Mutating a minibinder against archaeal Cas2

The target was the CRISPR-associated endoribonuclease Cas2: MITLVIYDIADDSKRTKLSNHIKQYGLRRIQYSGFKGDLNPNDRHVLIQEVSKFLSGDRDSIYVIPLCTSCAKCVSIISKRKGDFVDEDWVKIV

The starting design was an 83-residue minibinder: SPRNRLTRLIFRAARSILKTTNEEAMTEQTAFLQLIIDLPEENGVEDDEDIPEGENADKYFYTKAQLKEIERLGKRAMKLAAQ

The two are predicted to dock like this:
């Protein structure tokens, strides 16, 4: 499934390490903080679990967006923010 | 944080897809995101270490006309989701 990975990482070193990590999955850069490519469900799951180590600030975030008509159920947001997550269908902490 | 205007539109579209039950809005937001991922490949853009910073990076991946259309579609999708 074609997947868009887009992120907002404040720390320059961690941002660069994240981009290199994403490239290892064969994803291509399509904008300054974004990559796209075909990820099978297993690789997407593993990527989601792995990328939390690249978060540094509480405002950092990584969006993993599979592109399909029902994308609302598949978007994953990886962030250090805990607390009042009243809509768990769209936010995951990993 | 070096978030540019296009990146903000993408984040808003993704969050809106998660929240909306309006199928027309979901379709428009999905089409907007599909355009985002298709155009750099159609333009023949290579993955390159010398990507310009900030909003100049967008011009590396997209033509000026494409960026205007991308922003128009993204804003339209947001309006539909707000209804």
């Amino acid at each position: 499934m074609i997947t868009l990975v887009i992120y907002d990482i404040a720390d320059d070193s961690k941002r660069t390490k994240l981009s290199n990590h994403i490239k290892q999955y064969g994803l291509r850069r399509i904008q300054y903080s974004g990559f796209k490519g075909d990820l099978n469900p297993n690789d997407r799951h593993v990527l989601i679990q792995e990328v939390s180590k690249f978060l540094s600030g509480d405002r950092d975030s990584i969006y993993v967006i599979p592109l399909c008509t029902s994308c609302a159920k598949c978007v994953s947001i990886i962030s250090k923010r805990k607390g009042d997550f009243v809509d768990e269908d769209w936010v995951k902490i990993v | 944080s070096p978030r540019n205007r296009l990146t903000r539109l993408i984040f808003r579209a993704a969050r809106s897809i998660l929240k909306t039950t309006n199928e027309e809005a979901m379709t428009e937001q999905t089409a907007f995101l599909q355009l985002i991922i298709d155009l750099p490949e159609e333009n023949g853009v290579e993955d390159d270490e010398d990507i310009p910073e900030g909003e100049n990076a967008d011009k590396y991946f997209y033509t000026k006309a494409q960026l205007k259309e991308i922003e128009r579609l993204g804003k339209r999708a947001m309006k539909l989701a707000a209804q």

All structures were predicted, and every effect on binding was judged from the computed interface rather than measured.

The site lay mostly on the target's strands. Binder helices 1 and 2 covered a hydrophobic surface formed by target L4, I6, Y63, I65 and L67, while helix 3 and nearby loops met target R29 through Y32. Target D8, K23 and K36 supplied salt bridges.

The first round introduced F11M/M18-directed changes alongside a basic substitution, in full F11M/L18M/K19R, and the modelled interface improved. Binder M11 kept the phenylalanine's contacts with target I6, Y7, D8 and Y63. M18 stayed on target V75 and exchanged W90 for I77, while binder R19 grazed target K73. Flexible methionines may have fitted this surface better, though no mutation was tested alone. This became the working design.

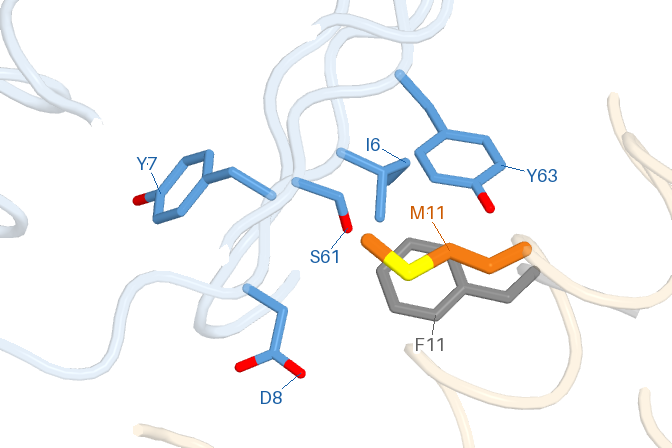
F11M beside target I6, Y7, D8 and Y63, with the old side chain gray, the new one orange and target residues blue. Throughout, dashed lines are the polar contacts of just the one model drawn; only those that persist from model to model count as bonds in the text.

With I17K/P40A, the modelled interface improved again, and both were kept. Binder position 17 traded packing against target A72 for a hydrogen bond to the target's C68 backbone. A40 rested on target I30 as the proline had, but alanine probably suited helix 2 better. Elsewhere, binder L6 and L33 picked up target Q31 and L4, respectively.

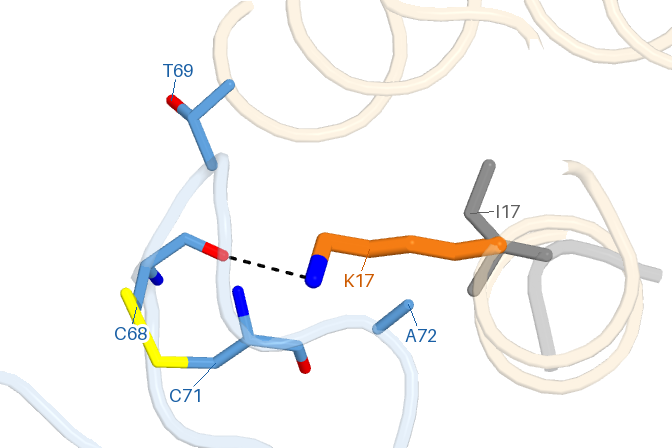
I17K beside target C68, T69, C71 and A72.

Round three tried E41W/F61N, and the modelled interface deteriorated sharply. Binder E41 had paired with target K36, and F61 had lain across target R29, I30 and Q31. The variant could not be placed reliably, so its contacts were unknown, but losing both the charge and the ring is a plausible cause. The working design stood.

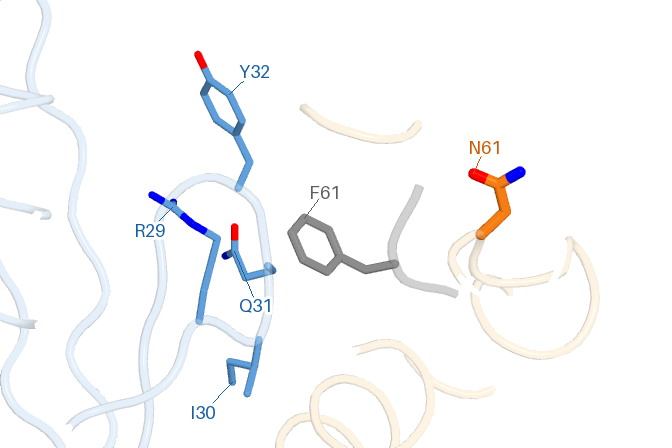
F61N, overlaid on the earlier pose, with target R29, I30, Q31 and Y32.

I10Q/M11H/M18Q/E41G also brought a large deterioration and was discarded. No dependable pose emerged. Polar side chains had replaced the helix 1 residues covering target I6, Y63, V75 and W90, presumably making burial costly, and glycine could not keep the salt bridge to target K36.

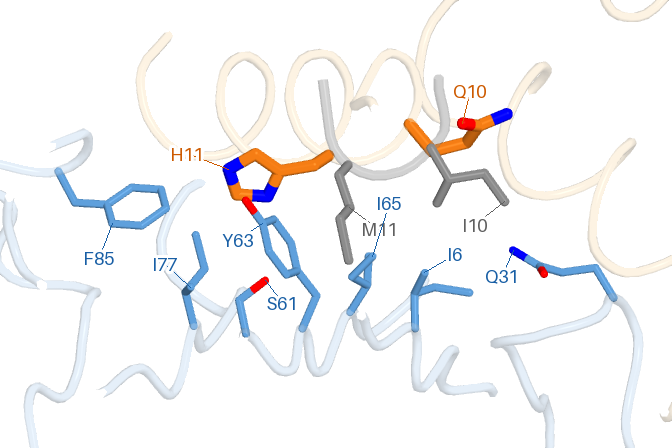
M11H and I10Q, overlaid on the earlier pose, with target I6, Q31, Y63 and I65.

Next came M26R/I36V/E41K/A57K, under which the modelled interface deteriorated badly, leaving the binder's placement uncertain. Binder M26 and I36 had only brushed the target, whereas A57 had sat against target Y32, where lysine may have been too long. E41K also reversed the charge facing target K36, which would be expected to repel it. None was kept.

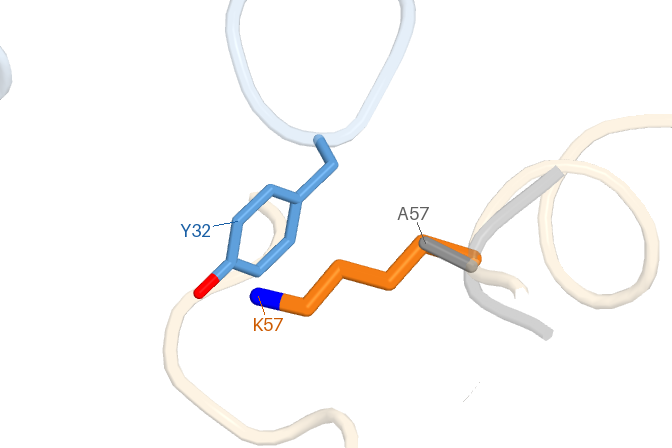
A57K, overlaid on the earlier pose, with target Y32.

In round six, R15I/D47Y/P52G/Y62D made the modelled interface much worse and was dropped. Binder R15 had hydrogen-bonded to target Y63 and leaned on it and F85. Binder D47 had formed salt bridges with target K23 and R29, and Y62 had bonded to the target's I30 backbone. Without a trustworthy pose, these likely losses could not be separated from any loosening of the loop by P52G.

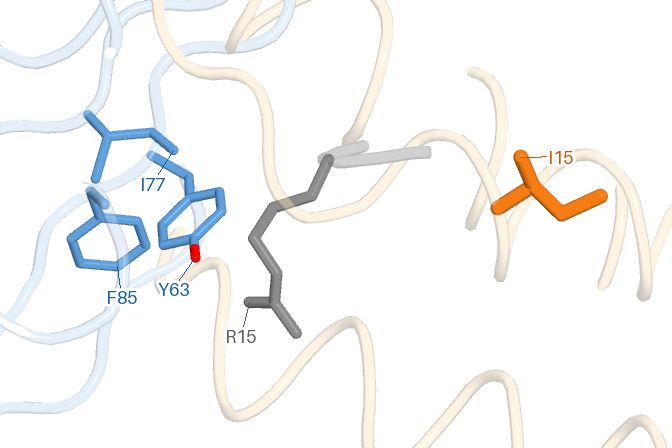
R15I, overlaid on the earlier pose, with target Y63, I77 and F85.

L33F/Q34M/E41D/L73A followed, and the modelled interface improved. The larger binder F33 kept target L4 and L67 and also reached I65, while M34 added target I2 to its contact with L67. D41 preserved the salt bridge to target K36, and binder position 73 made no steady contact before or after. Fuller hydrophobic coverage may have outweighed the losses, which included hydrogen bonds from binder S1 and K17. All four mutations entered the working design.

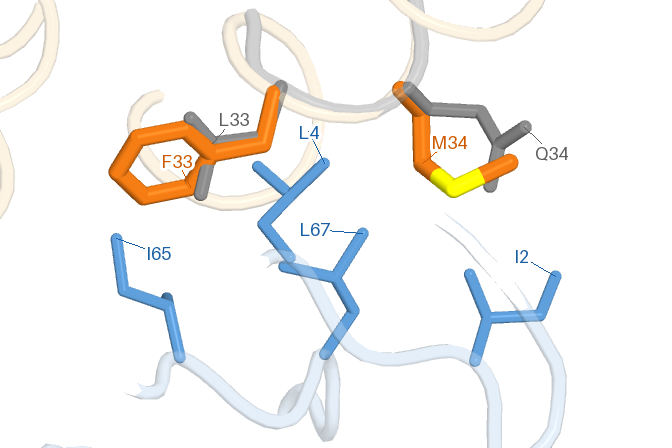
L33F and Q34M beside target I2, L4, I65 and L67.

Round eight combined N4D/R19Y/E53Q/A57L; the modelled interface deteriorated severely, and the set was rejected. Binder R19 had been bonding to the target's D84 backbone, while N4 and E53 had only skimmed the target. Leucine at binder position 57, like lysine earlier, may have crowded target Y32, although there was no reliable pose to confirm it.

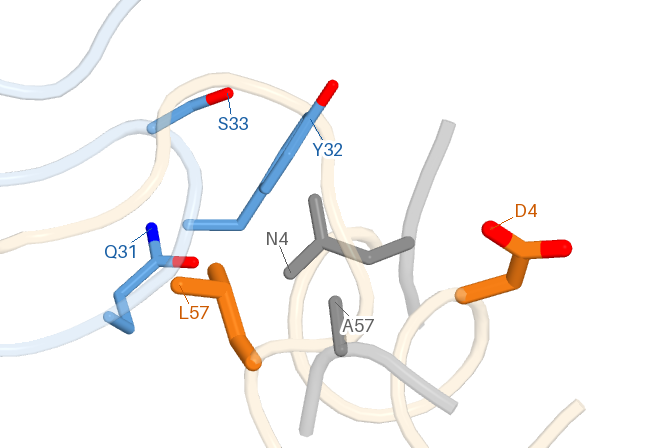
N4D and A57L, overlaid on the earlier pose, with target Q31, Y32 and S33.

With R3K/N4Y/R19I/E53N, the modelled interface deteriorated greatly and the binder shifted. Its R3 had engaged target D12 and the A10 backbone, and its R19 the target's D84 backbone, but neither replacement found a steady partner. Binder Y4 and N53 both settled against target Y32, apparently too little compensation, and packing on target D8, T69 and W90 was lost from other positions. The working design was unchanged.

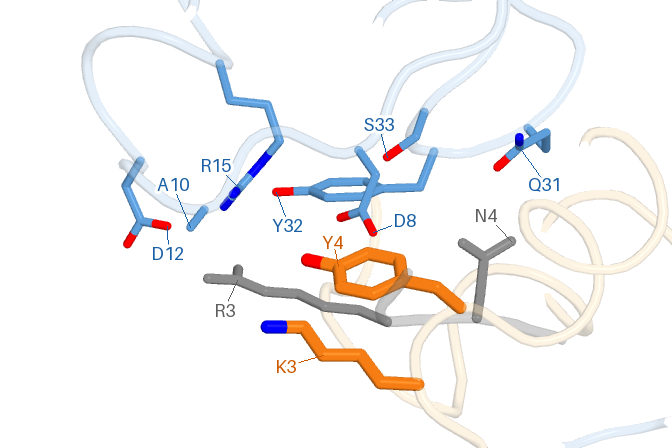
R3K and N4Y beside target D8, A10, D12 and Y32.

R3Y/M26W/F33Y/F61I produced another steep deterioration, with no credible placement, and was set aside. Tyrosine could not reproduce binder R3's salt bridge to target D12, and F33Y brought a hydroxyl to a ring that had faced the target's hydrophobic L4, I65 and L67. Extra bulk near target A72, or the missing ring over target R29 to Q31, could equally have contributed.

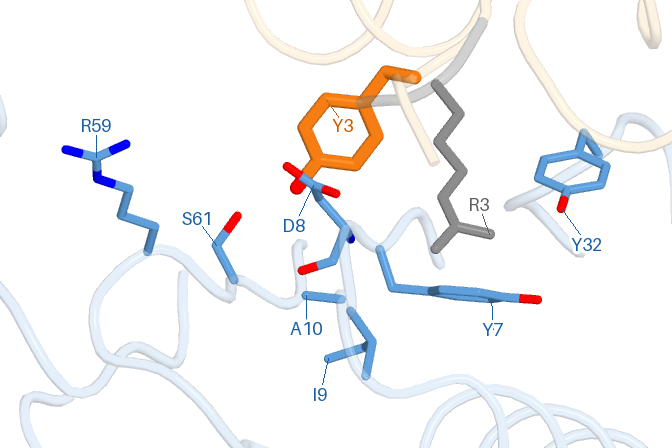
R3Y, overlaid on the earlier pose, with target D8, A10 and Y32.

Round eleven tested R15K/M18Q/R19P, and the modelled interface deteriorated heavily. The pose was unresolved, but each mutation had a likely cost. Lysine lacked the flat guanidinium group suited to target Y63 and F85, glutamine was polar where methionine had covered target V75, I77 and W90, and proline could have distorted helix 1. None went forward.

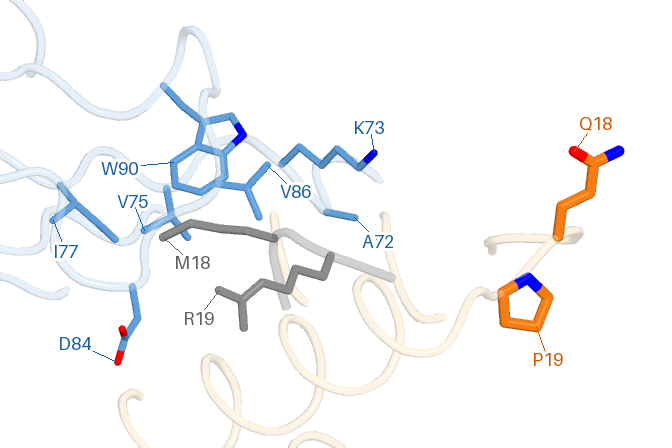
M18Q and R19P, overlaid on the earlier pose, with target V75, I77, D84 and W90.

After E23P/M34Q/E49G/Y62F, the modelled interface improved, and this became the working design. Binder positions 23 and 49 had no steady contacts in either form. The restored Q34 kept target L67 but gave up I2, and F62 lost the hydrogen bond to the target's I30 backbone. Elsewhere, binder T30 gained a hydrogen bond to target T69, T7 met target S33, and I37 regained target L67, while R19 released the target's D84 backbone. The contacts at the mutated positions did not explain the gain.

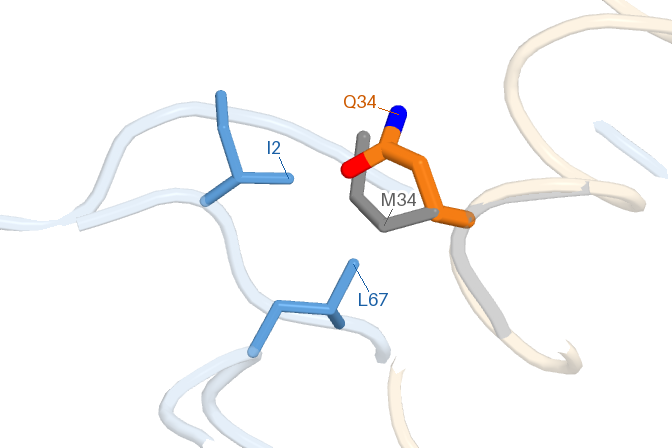
M34Q beside target I2 and L67.

M11T/R15V/D41Q/D58N came next; the modelled interface deteriorated drastically, and the mutations were dropped. Short, beta-branched residues had replaced the long helix 1 side chains around target Y63, probably costing both reach and helix stability. D41Q also neutralized the partner of target K36. No pose was reliable enough to say more.

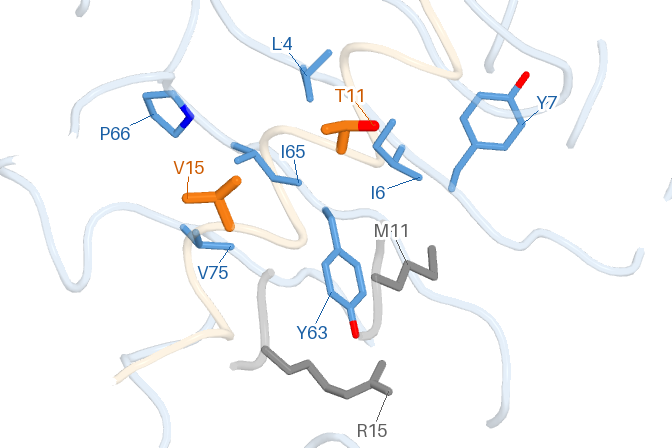
M11T and R15V, overlaid on the earlier pose, with target I6, Y7, Y63 and I65.

Round fourteen made S1N/M11W/I37E, which left the modelled interface far worse and was not retained. Binder S1 had made only glancing contact with target D8. Tryptophan may have overfilled the space beside target I6 and Y63 that had accepted phenylalanine and methionine, and I37E put a charge where isoleucine had covered target L4 and L67. The variant had no well-defined pose.

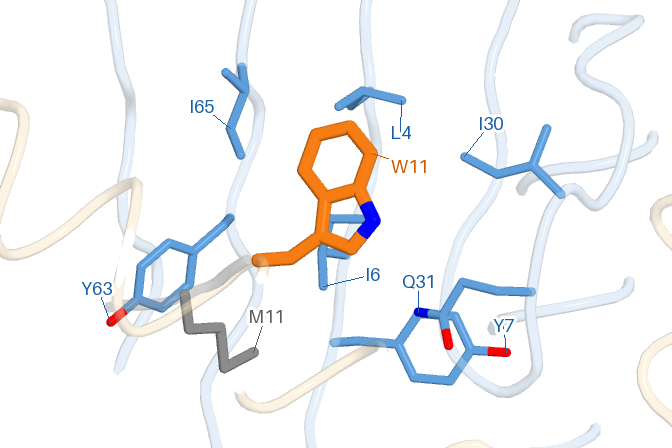
M11W, overlaid on the earlier pose, with target I6, Y7, Y63 and I65.

Under T7L/R15Y/K17L/E53I, the modelled interface deteriorated sharply, so the working design stayed. Binder T7, R15 and K17 had been hydrogen-bonded to target Q31, Y63 and the C68 backbone, respectively. The variant could not be positioned with confidence, suggesting that added hydrophobic surface was no substitute for these polar contacts together.

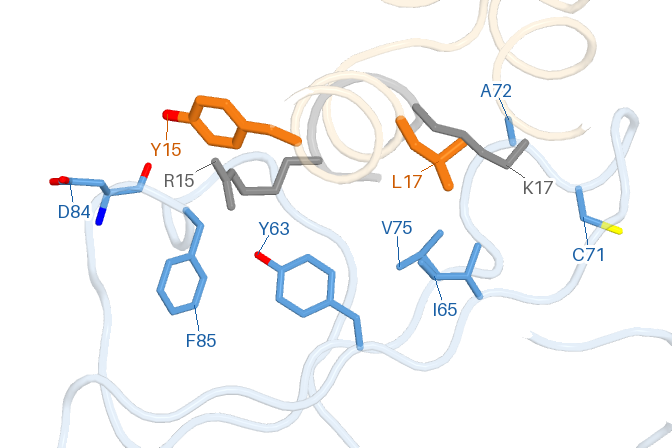
R15Y and K17L, overlaid on the earlier pose, with target Y63, C71, A72 and F85.

Round sixteen introduced P2K/R3Q/T7H/I10F, and the modelled interface deteriorated greatly. In a shifted pose, binder K2 lay against target R15 and Y32, and Q3 bonded to target D8 instead of A10 and D12. F10 added target I30, but H7 made only light contacts, and the hydrogen bonds from binder positions 4 and 7 to target Q31 disappeared. The bulkier side chains may have displaced the start of helix 1. The set was rejected.

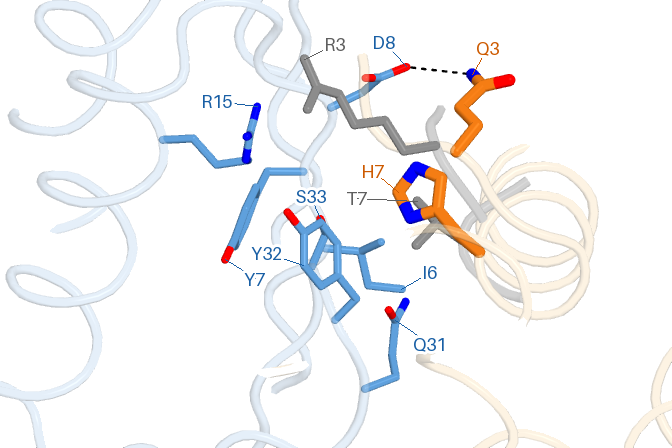
T7H and R3Q beside target D8, Q31, Y32 and S33.

The best design came from round twelve. It carried F11M/I17K/L18M/K19R/E23P/L33F/P40A/E41D/E49G/Y62F/L73A, and its confidently predicted interface was far better than the starting one.

Its sequence was: SPRNRLTRLIMRAARSKMRTTNPEAMTEQTAFFQLIIDLADENGVEDDGDIPEGENADKYFFTKAQLKEIERAGKRAMKLAAQ

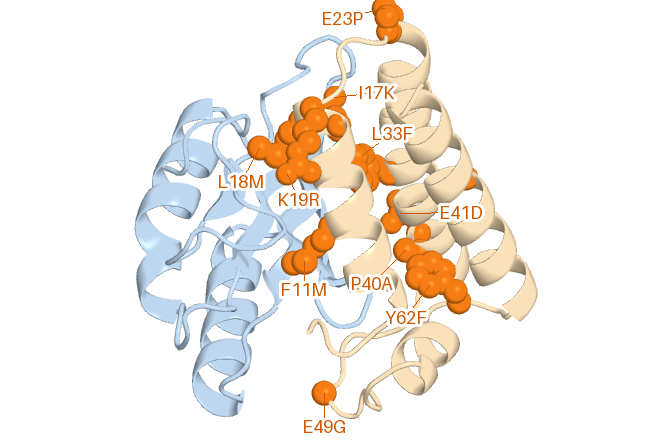
The final complex, with the target pale blue, the binder pale orange and side chains that differ from the start as orange spheres.

For this target, the predictions favor a closely fitted hydrophobic center. On the binder, that means methionine at 11 against target I6 and Y63, methionine at 18 against target V75 and I77, and F33 and I37 over target L4 and L67. Binder I10 and A14 fill out this surface, F61 covers target R29 to Q31, and a small residue at 57 sits against target Y32.

Around that center, they favor binder R3 by target D12, T7 by target Q31, R15 on target Y63 and F85, K17 by the target's C68 backbone, and R19 by target D87 and D89. Acids are preferred at binder 41, facing target K36, and 47, facing target K23 and R29. They disfavor polar residues in the center, extra bulk at binder 7 or 57, tryptophan at 11, proline at 19, and loss of those arginines or the acid at 41. Because mutations always came in groups, each preference remains an inference.